The binder covers a surface of a PTS EIIA type-2 domain-containing protein from Archaea where a helix runs beside several strands and loops, forming a largely hydrophobic patch with charged residues around its rim. All structures and binding effects described here come from computer modelling, not from measurement.

Target sequence: MYLKLLFSARMNISRMRMFKIILERELPELVIIIGIANFRHRIEALKEISQFLMRRKIVSKDYLRALIEREERYPTGLRISRDLAVALPHAHIRYTLKQALMVALLEHPIEFKCMGSPDKTVMVQAIIIVAVKNLERSTKILRRLGDLLSKETFSRAIWMKDSDYLLKLLTSLCSEDCQLKQSSFSES

Starting design, a 67-residue minibinder: MDEEEEETLRRIRRAFLEWLREERRKGVSGFSFNVFVFLAIIAFAMFNGEPDDDVARELRREARDAE

Computed backbone of the complex, before any changes:
């Protein structure tokens, strides 16, 4: 009897494809969310992430369909260094109810088709969701995200699954935390 | 599309093109430049809703040329 209960509990966890939020920081204009997940396939990942965002009232109900359709037409697998790739699934801002930046750290890499080259694939180690409503502010965040994705410190944070340091890096994309301005100050 | 949205779209295009030129002038590597180009494409697609318009096509051409 106890062995059956133990097997049943372990099988339920494996079947559910664990997706767990481990860190969250709510800033005035942006919610930062870091999760850990073990997804089997990109469609499962997009479904689970979208359902989470919908339950949290971050995105509207049509977001899931829009996200999957966009990924099929315009894949977002992107190699950011020799050893690391990420996915950047996105949908129209009309589906965004609350601004958020979410990183799902993958315990096992999953396959995405390559951005710009859909005949190729890449194994991604993180899925990054940017949900924005204000377009001018979104431009600034996206440019800063581009700079961050280019840095070795970001790749190391993903590789090591250093969620606390990753939260610090992601928080630095927002204007309201001036810690980065102070760091830049020390360089001059 | 109303005039306010059109003006916002022009500002976005200008901001990302200026950013891409600045990064290329810095001698940014192939991976990093591709990230910047594709984030610009994502930004435009998120606002416009359709990523295969003339702007998105032009940005993709620039990405291929940079590789």
């Amino acid at each position: 009897m106890y062995l059956k209960l133990l097997f049943s509990a372990r099988m339920n966890i494996s079947r559910m494809r664990m997706f767990k939020i481990i860190l969250e920081r709510e800033l005035p204009e942006l919610v930062i969310i870091i999760g850990i997940a073990n997804f089997r396939h990109r469609i499962e990942a997009l479904k689970e992430i979208s359902q989470f965002l919908m339950r949290r009232k971050i995105v509207s109900k049509d977001y899931l369909r829009a996200l999957i359709e966009r990924e099929e037409r315009y894949p977002t697998g992107l190699r950011i260094s020799r050893d690391l790739a990420v996915a950047l699934p996105h949908a129209h801002i009309r589906y965004t109810l609350k601004q958020a930046l979410m990183v799902a750290l993958l315990e096992h890499p999953i396959e995405f088709k390559c951005m710009g080259s859909p005949d190729k694939t890449v194994m991604v180690q993180a899925i990054i969701i940017v949900a924005v409503k204000n377009l001018e502010r979104s431009t600034k965040i996206l440019r800063r995200l581009g700079d961050l994705l280019s840095k070795e410190t970001f790749s190391r944070a993903i590789w090591m699954k250093d969620s606390d340091y990753l939260l610090k890096l992601l928080t630095s994309l927002c204007s309201e935390d001036c810690q980065l301005k102070q760091s830049s100050f020390s360089e001059s | 599309m109303d005039e306010e949205e059109e003006e916002t779209l022009r500002r976005i295009r200008r901001a990302f093109l200026e950013w891409l030129r600045e990064e290329r002038r810095k001698g940014v590597s192939g991976f990093s430049f591709n990230v910047f180009v594709f984030l610009a494409i994502i930004a435009f697609a998120m606002f416009n809703g359709e990523p295969d318009d003339d702007v998105a096509r032009e940005l993709r051409r620039e990405a291929r040329d940079a590789e």

In the starting model, the binder's second helix lays Phe31, Val35, Phe36, Phe38, Leu39, Ile42, Met46 and Phe47 across the patch. Its first helix rests on target Leu135, Thr139 and Arg143, and the loop after its second helix reaches target Arg70, Arg73 and Tyr74. Each mutant is made from, and compared with, the working design, meaning the best design up to that point.

## Arg11 to Leu and Glu50 to Val

This mutant exchanges two charged binder residues for hydrophobic ones. Arg11 forms a salt bridge with target Glu136, and Glu50 forms another with target Arg73. The pair is predicted to be very damaging, and the binder can no longer be placed reliably. Losing the salt bridges may be responsible, although the two substitutions cannot be judged separately.

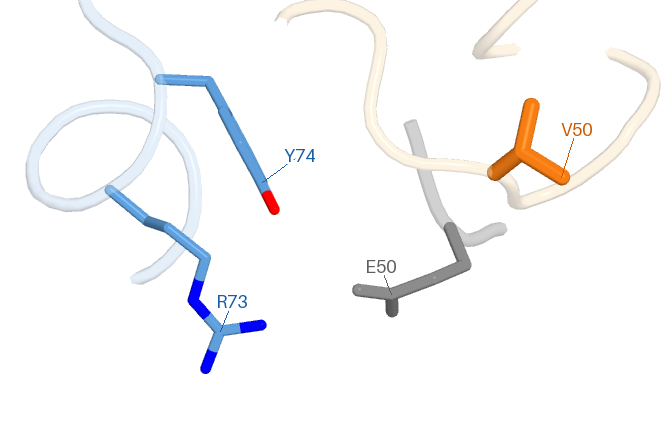
Binder Glu50 to Val near target Arg73 and Tyr74, with the old side chain in gray, the new one in orange and target residues in blue. Dashes in these pictures mark polar contacts in a single prediction; only those that persist from model to model count as bonds in the text.

## Met46 to Leu and Gly49 to Tyr

Binder Met46, in the second helix, lies against target His90 and Val132 and shares a backbone hydrogen bond with target Ile93. In the following loop, the backbone of Gly49 hydrogen-bonds to target Arg70. Replacing both is predicted to impair binding severely, leaving no trustworthy pose. Glycine allows backbone shapes that tyrosine resists, so the loop may be strained, but this mutant does not isolate that effect.

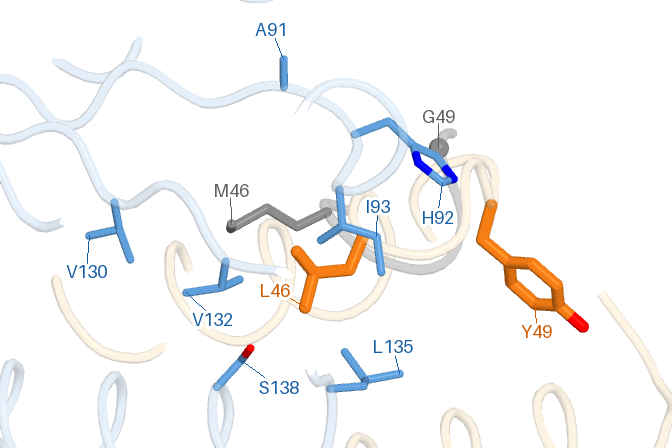
Binder Met46 to Leu and Gly49 to Tyr, overlaid on the earlier pose near target His92, Ile93 and Val132.

## Asn48 to Phe and Glu50 to Arg

Both substitutions fall in the binder's loop, where Asn48 only grazes target His92 and Glu50 pairs with target Arg73. Together they are predicted to diminish binding greatly. No dependable complex emerges. Placing a positive charge opposite an arginine is a plausible cause, though the bulky phenylalanine could also contribute.

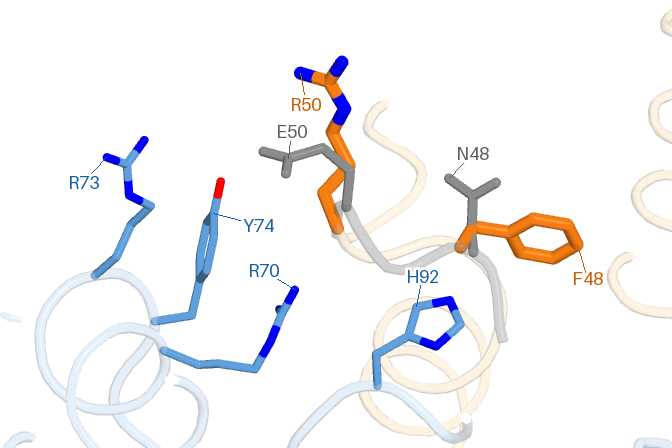
Binder Asn48 to Phe and Glu50 to Arg, with target Arg70, Arg73, Tyr74 and His92.

## Met46 to Tyr

Here binder Met46 changes alone, so an aromatic ring replaces the flexible chain touching target His90 and Val132. The substitution is predicted to be highly damaging. The binder's position becomes too uncertain to assign new contacts, but tyrosine is probably too large and rigid for the space methionine occupies.

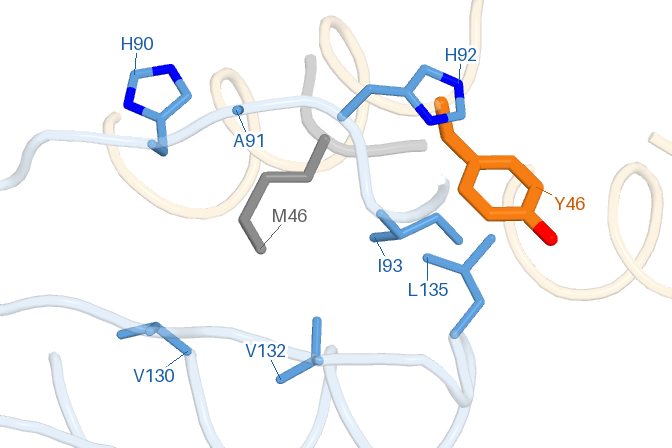
Binder Met46 to Tyr, superimposed on the earlier pose among target His90, Ile93, Val130 and Val132.

## Glu22 to Trp

Glu22, on the binder's first helix, makes only glancing contact with target Arg143. Tryptophan here is predicted to impair binding, and the model does not settle on a pose. The glutamate may offer some longer-range attraction to the arginine, but so light a contact explains little.

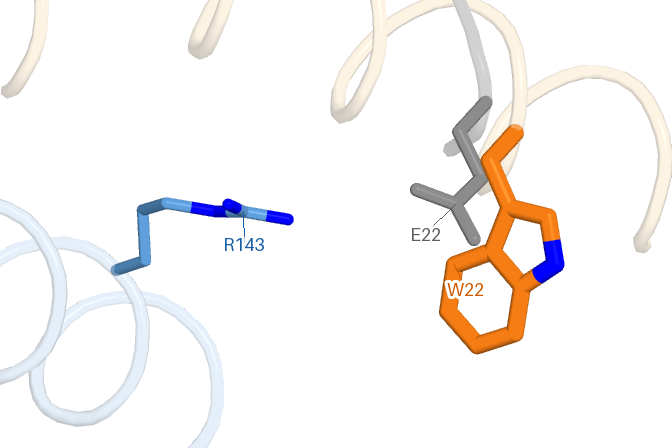
Binder Glu22 to Trp beside target Arg143.

## Trp19 to Tyr

Binder Trp19, also on the first helix, rests against target Arg143. Changing it to tyrosine is predicted to diminish binding sharply, with no reliable placement of the binder. Aromatic faces interact well with arginine's flat, charged end, and the smaller ring may lack the reach or area that tryptophan supplies.

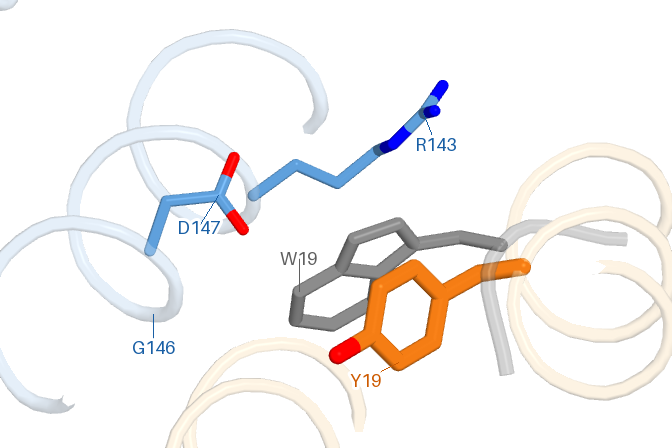
Binder Trp19 to Tyr, overlaid on the earlier pose with target Arg143, Gly146 and Asp147.

## Trp19 to His and Phe47 to Leu

Two aromatic binder residues become smaller. Trp19 contacts target Arg143, while Phe47 touches target Ile93 and Leu135 and hydrogen-bonds through its backbone to target His92. The mutant is predicted to be severely damaging, and its pose is unresolved. This fits a need for a large ring at position 19, although Phe47 to Leu may share the blame.

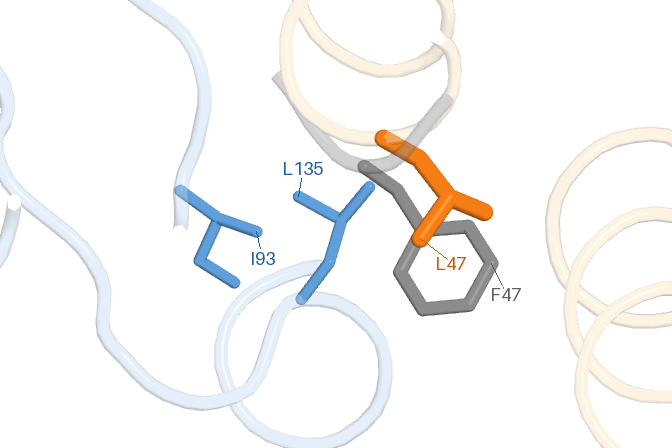
Binder Phe47 to Leu next to target Ile93 and Leu135.

## Asp52 to Ile

Binder Asp52 sits in the loop and has no consistent contact with the target. Isoleucine is predicted to diminish binding, and again the binder cannot be positioned with confidence. Contacts do not explain this. Sensitivity even at such a peripheral site suggests that the starting design, still the working design, is only marginally settled on the target in the model.

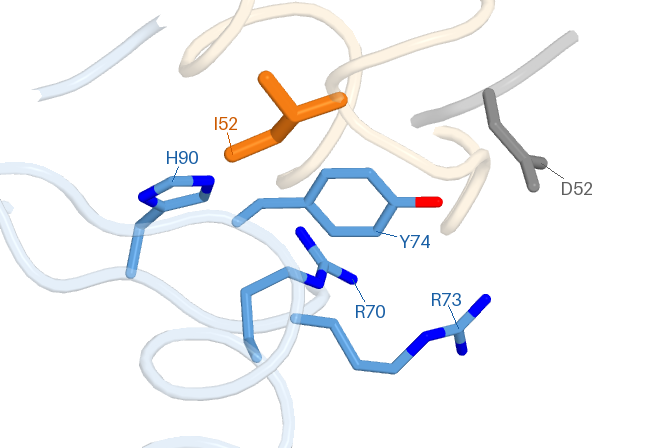
Binder Asp52 to Ile, laid over the earlier pose with target Arg70, Arg73, Tyr74 and His90.

## Phe36 to Arg

Phe36, on the binder's second helix, lies against target Gly146 and Asp147. Arginine in its place is predicted to boost binding greatly. The new side chain forms a salt bridge with target Asp147 and a hydrogen bond to target Ser150.

The likely reason is a better chemical match. Phenylalanine covers an acidic group without giving it a polar partner, whereas arginine brings both the opposite charge and hydrogen-bond donors. It may also offset repulsion between binder Glu23 and the same aspartate. This mutant becomes the working design.

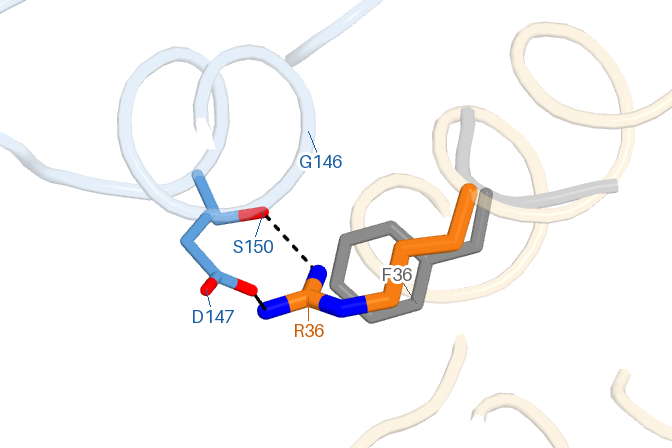
Binder Phe36 to Arg with target Gly146, Asp147 and Ser150.

## Phe38 to Asn

Binder Phe38 covers target Leu78, Met115 and Gly116. The smaller, polar asparagine is predicted to be tolerated. It still meets target Leu78 and Met115 but loses Gly116, while binder Ile41 gains contact with target Met115, perhaps compensating for the missing ring. With no clear gain, the working design keeps Phe38.

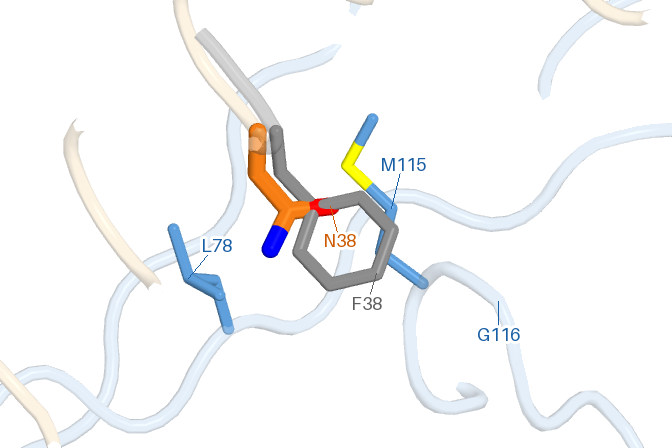
Binder Phe38 to Asn against target Leu78, Met115 and Gly116.

## Met46 to Leu

In the working design, binder Met46 touches target His90 and shares a backbone hydrogen bond with target Ile93. Leucine alone is predicted to leave binding about the same. The histidine contact goes but the backbone bond remains, suggesting that a similarly sized hydrophobic residue suffices. That casts suspicion on Gly49 to Tyr in the earlier pair, although that mutant also lacked Arg36. Met46 stays.

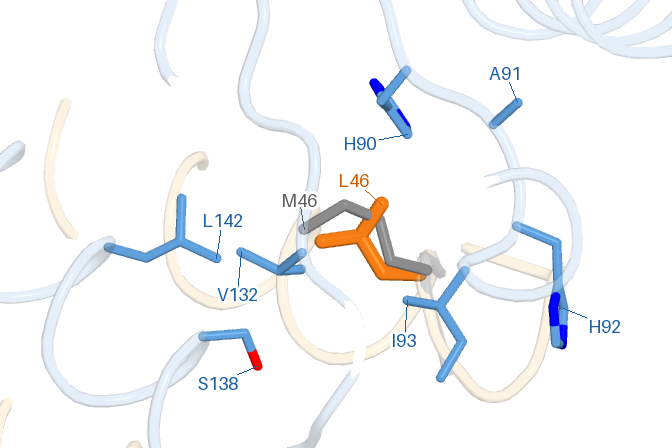
Binder Met46 to Leu amid target His90, Ile93, Val132 and Leu142.

## Asn48 to Ile

Asn48, in the binder's loop, just brushes target His92. Isoleucine is predicted to be neutral for binding. It makes the same faint contact, so its added hydrophobic surface probably finds little to cover. The substitution is not carried forward.

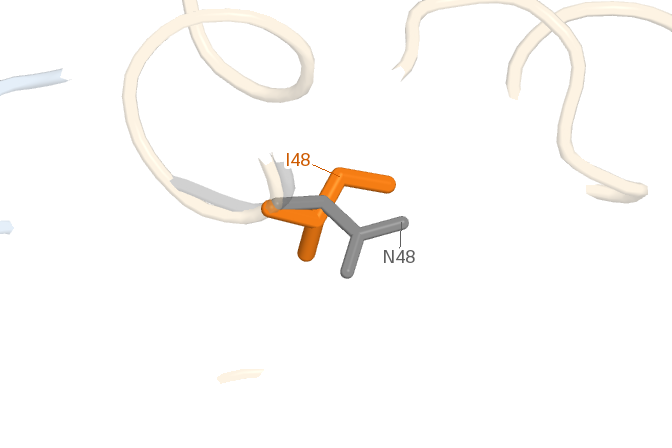
Binder Asn48 to Ile, with no target residue near enough to show.

## Ala15 to Ile and Val35 to Ile

One hydrophobic residue grows on each of the binder's contacting helices. Ala15 scarcely reaches target Arg143, and Val35 sits against target Ile80 and Leu149. The combination is predicted to improve binding. Ile15 now rests on target Thr139 and Arg143, while Ile35 keeps the valine's partners and adds target Ser150.

Elsewhere, binder Arg11, Leu39 and Phe47 gain contacts with target Leu135, Gly146 and Ser138, respectively, and binder Phe31 loses target Arg82. Fuller packing is the likely benefit, though neither substitution can be credited alone. Both join Arg36 in the working design.

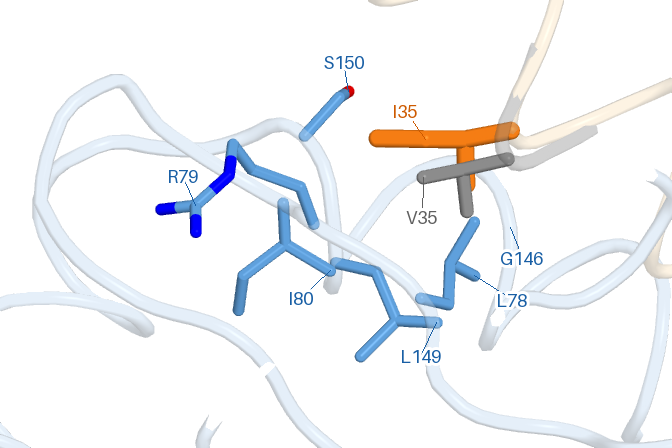
Binder Val35 to Ile near target Ile80, Leu149 and Ser150.

## Ile42 to Val

Binder Ile42, in the second helix, contacts target Leu88, His90 and Met115. Shortening it by one carbon is predicted to be tolerated. Valine keeps target His90 and trades the other two partners for target Leu142, so the site seems able to accommodate either branched side chain. The working design retains Ile42.

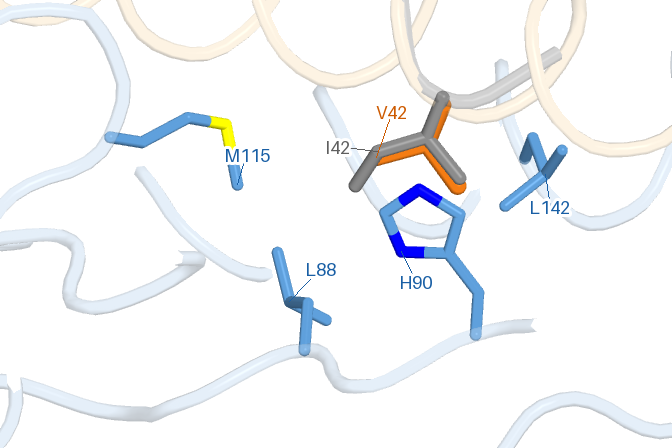
Binder Ile42 to Val among target Leu88, His90, Met115 and Leu142.

## Asp52 to Thr

Binder Asp52 still has no lasting partner on the target. Threonine is predicted to make little difference to binding, makes no steady contact either, and is not adopted. The contrast with isoleucine could reflect threonine's polarity or a working design that now withstands change better.

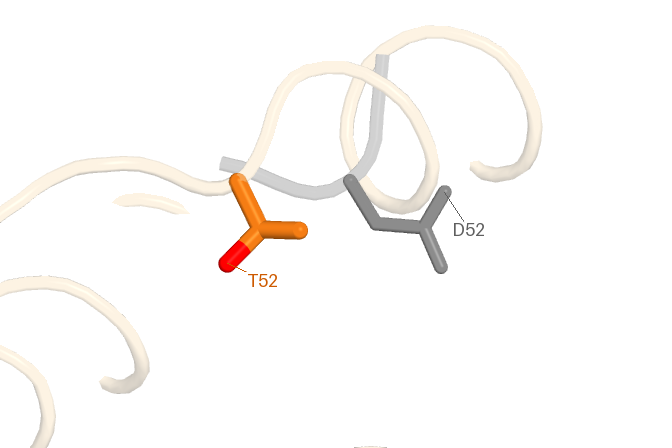
Binder Asp52 to Thr, with no target residue within drawing range.

## Ala45 to Ser and Met46 to Gln

Two neighbors on the binder's second helix become polar. Ala45 lightly touches target Arg70 and His90, while Met46 lies against target His90 and Ile93, with a backbone hydrogen bond to the latter. The mutant is predicted to impair binding and is set aside.

Ser45 keeps the same light contacts. Gln46 retains the backbone bond, touches target His90 and Val132, and adds hydrogen bonds to the backbone of target Val130 and Val132. However, its packing against target Ile93 is lost, as is binder Phe47's against target Ser138. The new bonds may not repay the cost of stripping water from a polar amide, although a role for the serine cannot be excluded.

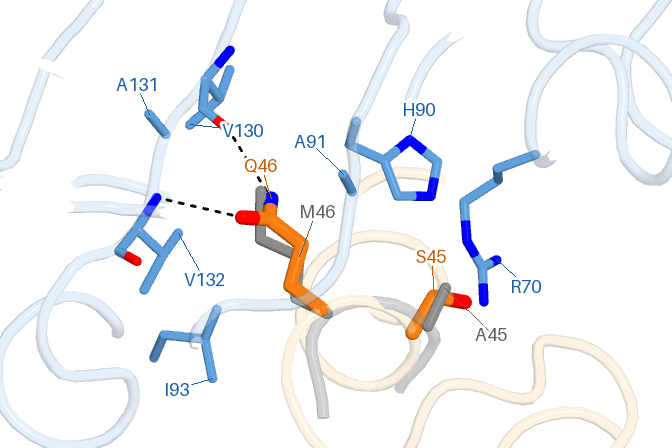
Binder Ala45 to Ser and Met46 to Gln, with target Arg70, His90, Ile93, Val130 and Val132.

## Glu50 to Asp

In the current working design, binder Glu50 only skims target Arg73 and Tyr74, without its original salt bridge. The shorter aspartate is predicted to be tolerated. It keeps the negative charge and a faint contact with target Tyr74, so probably little of value changes. Glu50 remains.

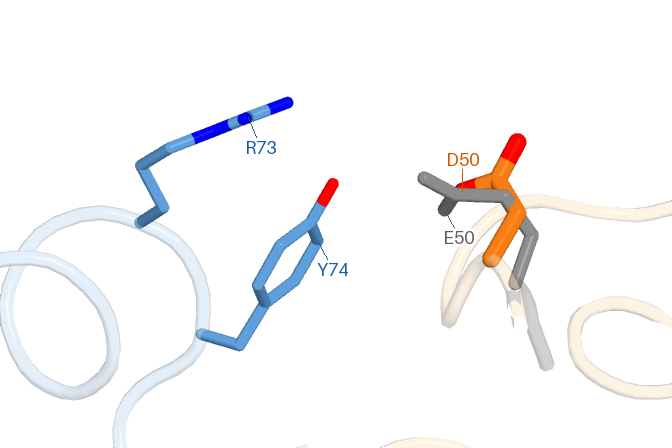
Binder Glu50 to Asp beside target Arg73 and Tyr74.

## What the predictions favor

The best design carries Ala15 to Ile, Val35 to Ile and Phe36 to Arg. Together these are predicted to improve binding greatly over the start, and the interface is modelled with confidence.

Best design: MDEEEEETLRRIRRIFLEWLREERRKGVSGFSFNIRVFLAIIAFAMFNGEPDDDVARELRREARDAE

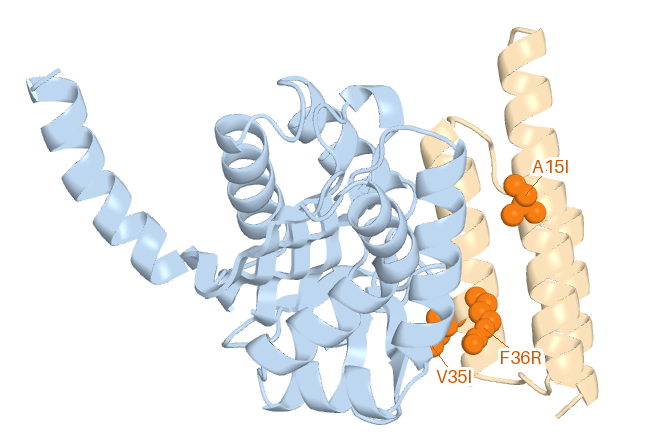
The whole final complex, with the target in pale blue, the binder in pale orange and side chains that differ from the start as orange spheres.

The predictions favor a hydrophobic face on the binder's second helix. Phe31 and Ile35 cover target Ile80, Leu39 meets target Leu142 and Leu145, and Ile42, Met46 and Phe47 cover the area around target His90 and Ile93. The clearest gain comes at the edge of that face, from arginine at position 36 facing target Asp147 and Ser150. On the first helix, Ile15, Phe16 and Trp19 gather around target Arg143, with the isoleucines at 15 and 35 supported only as a pair.

Once Arg36 is present, the binder tolerates asparagine at 38, valine at 42, leucine at 46, isoleucine at 48, aspartate at 50 or threonine at 52, each without clear gain. The predictions argue against a smaller ring at 19, tryptophan at 22, tyrosine at 46 and isoleucine at 52, all tested only in the starting design. Paired substitutions also suggest caution about replacing Gly49 or removing the charges at 11 and 50. At position 46, they favor a medium-sized hydrophobic side chain and give no support to a polar one, even when it adds hydrogen bonds.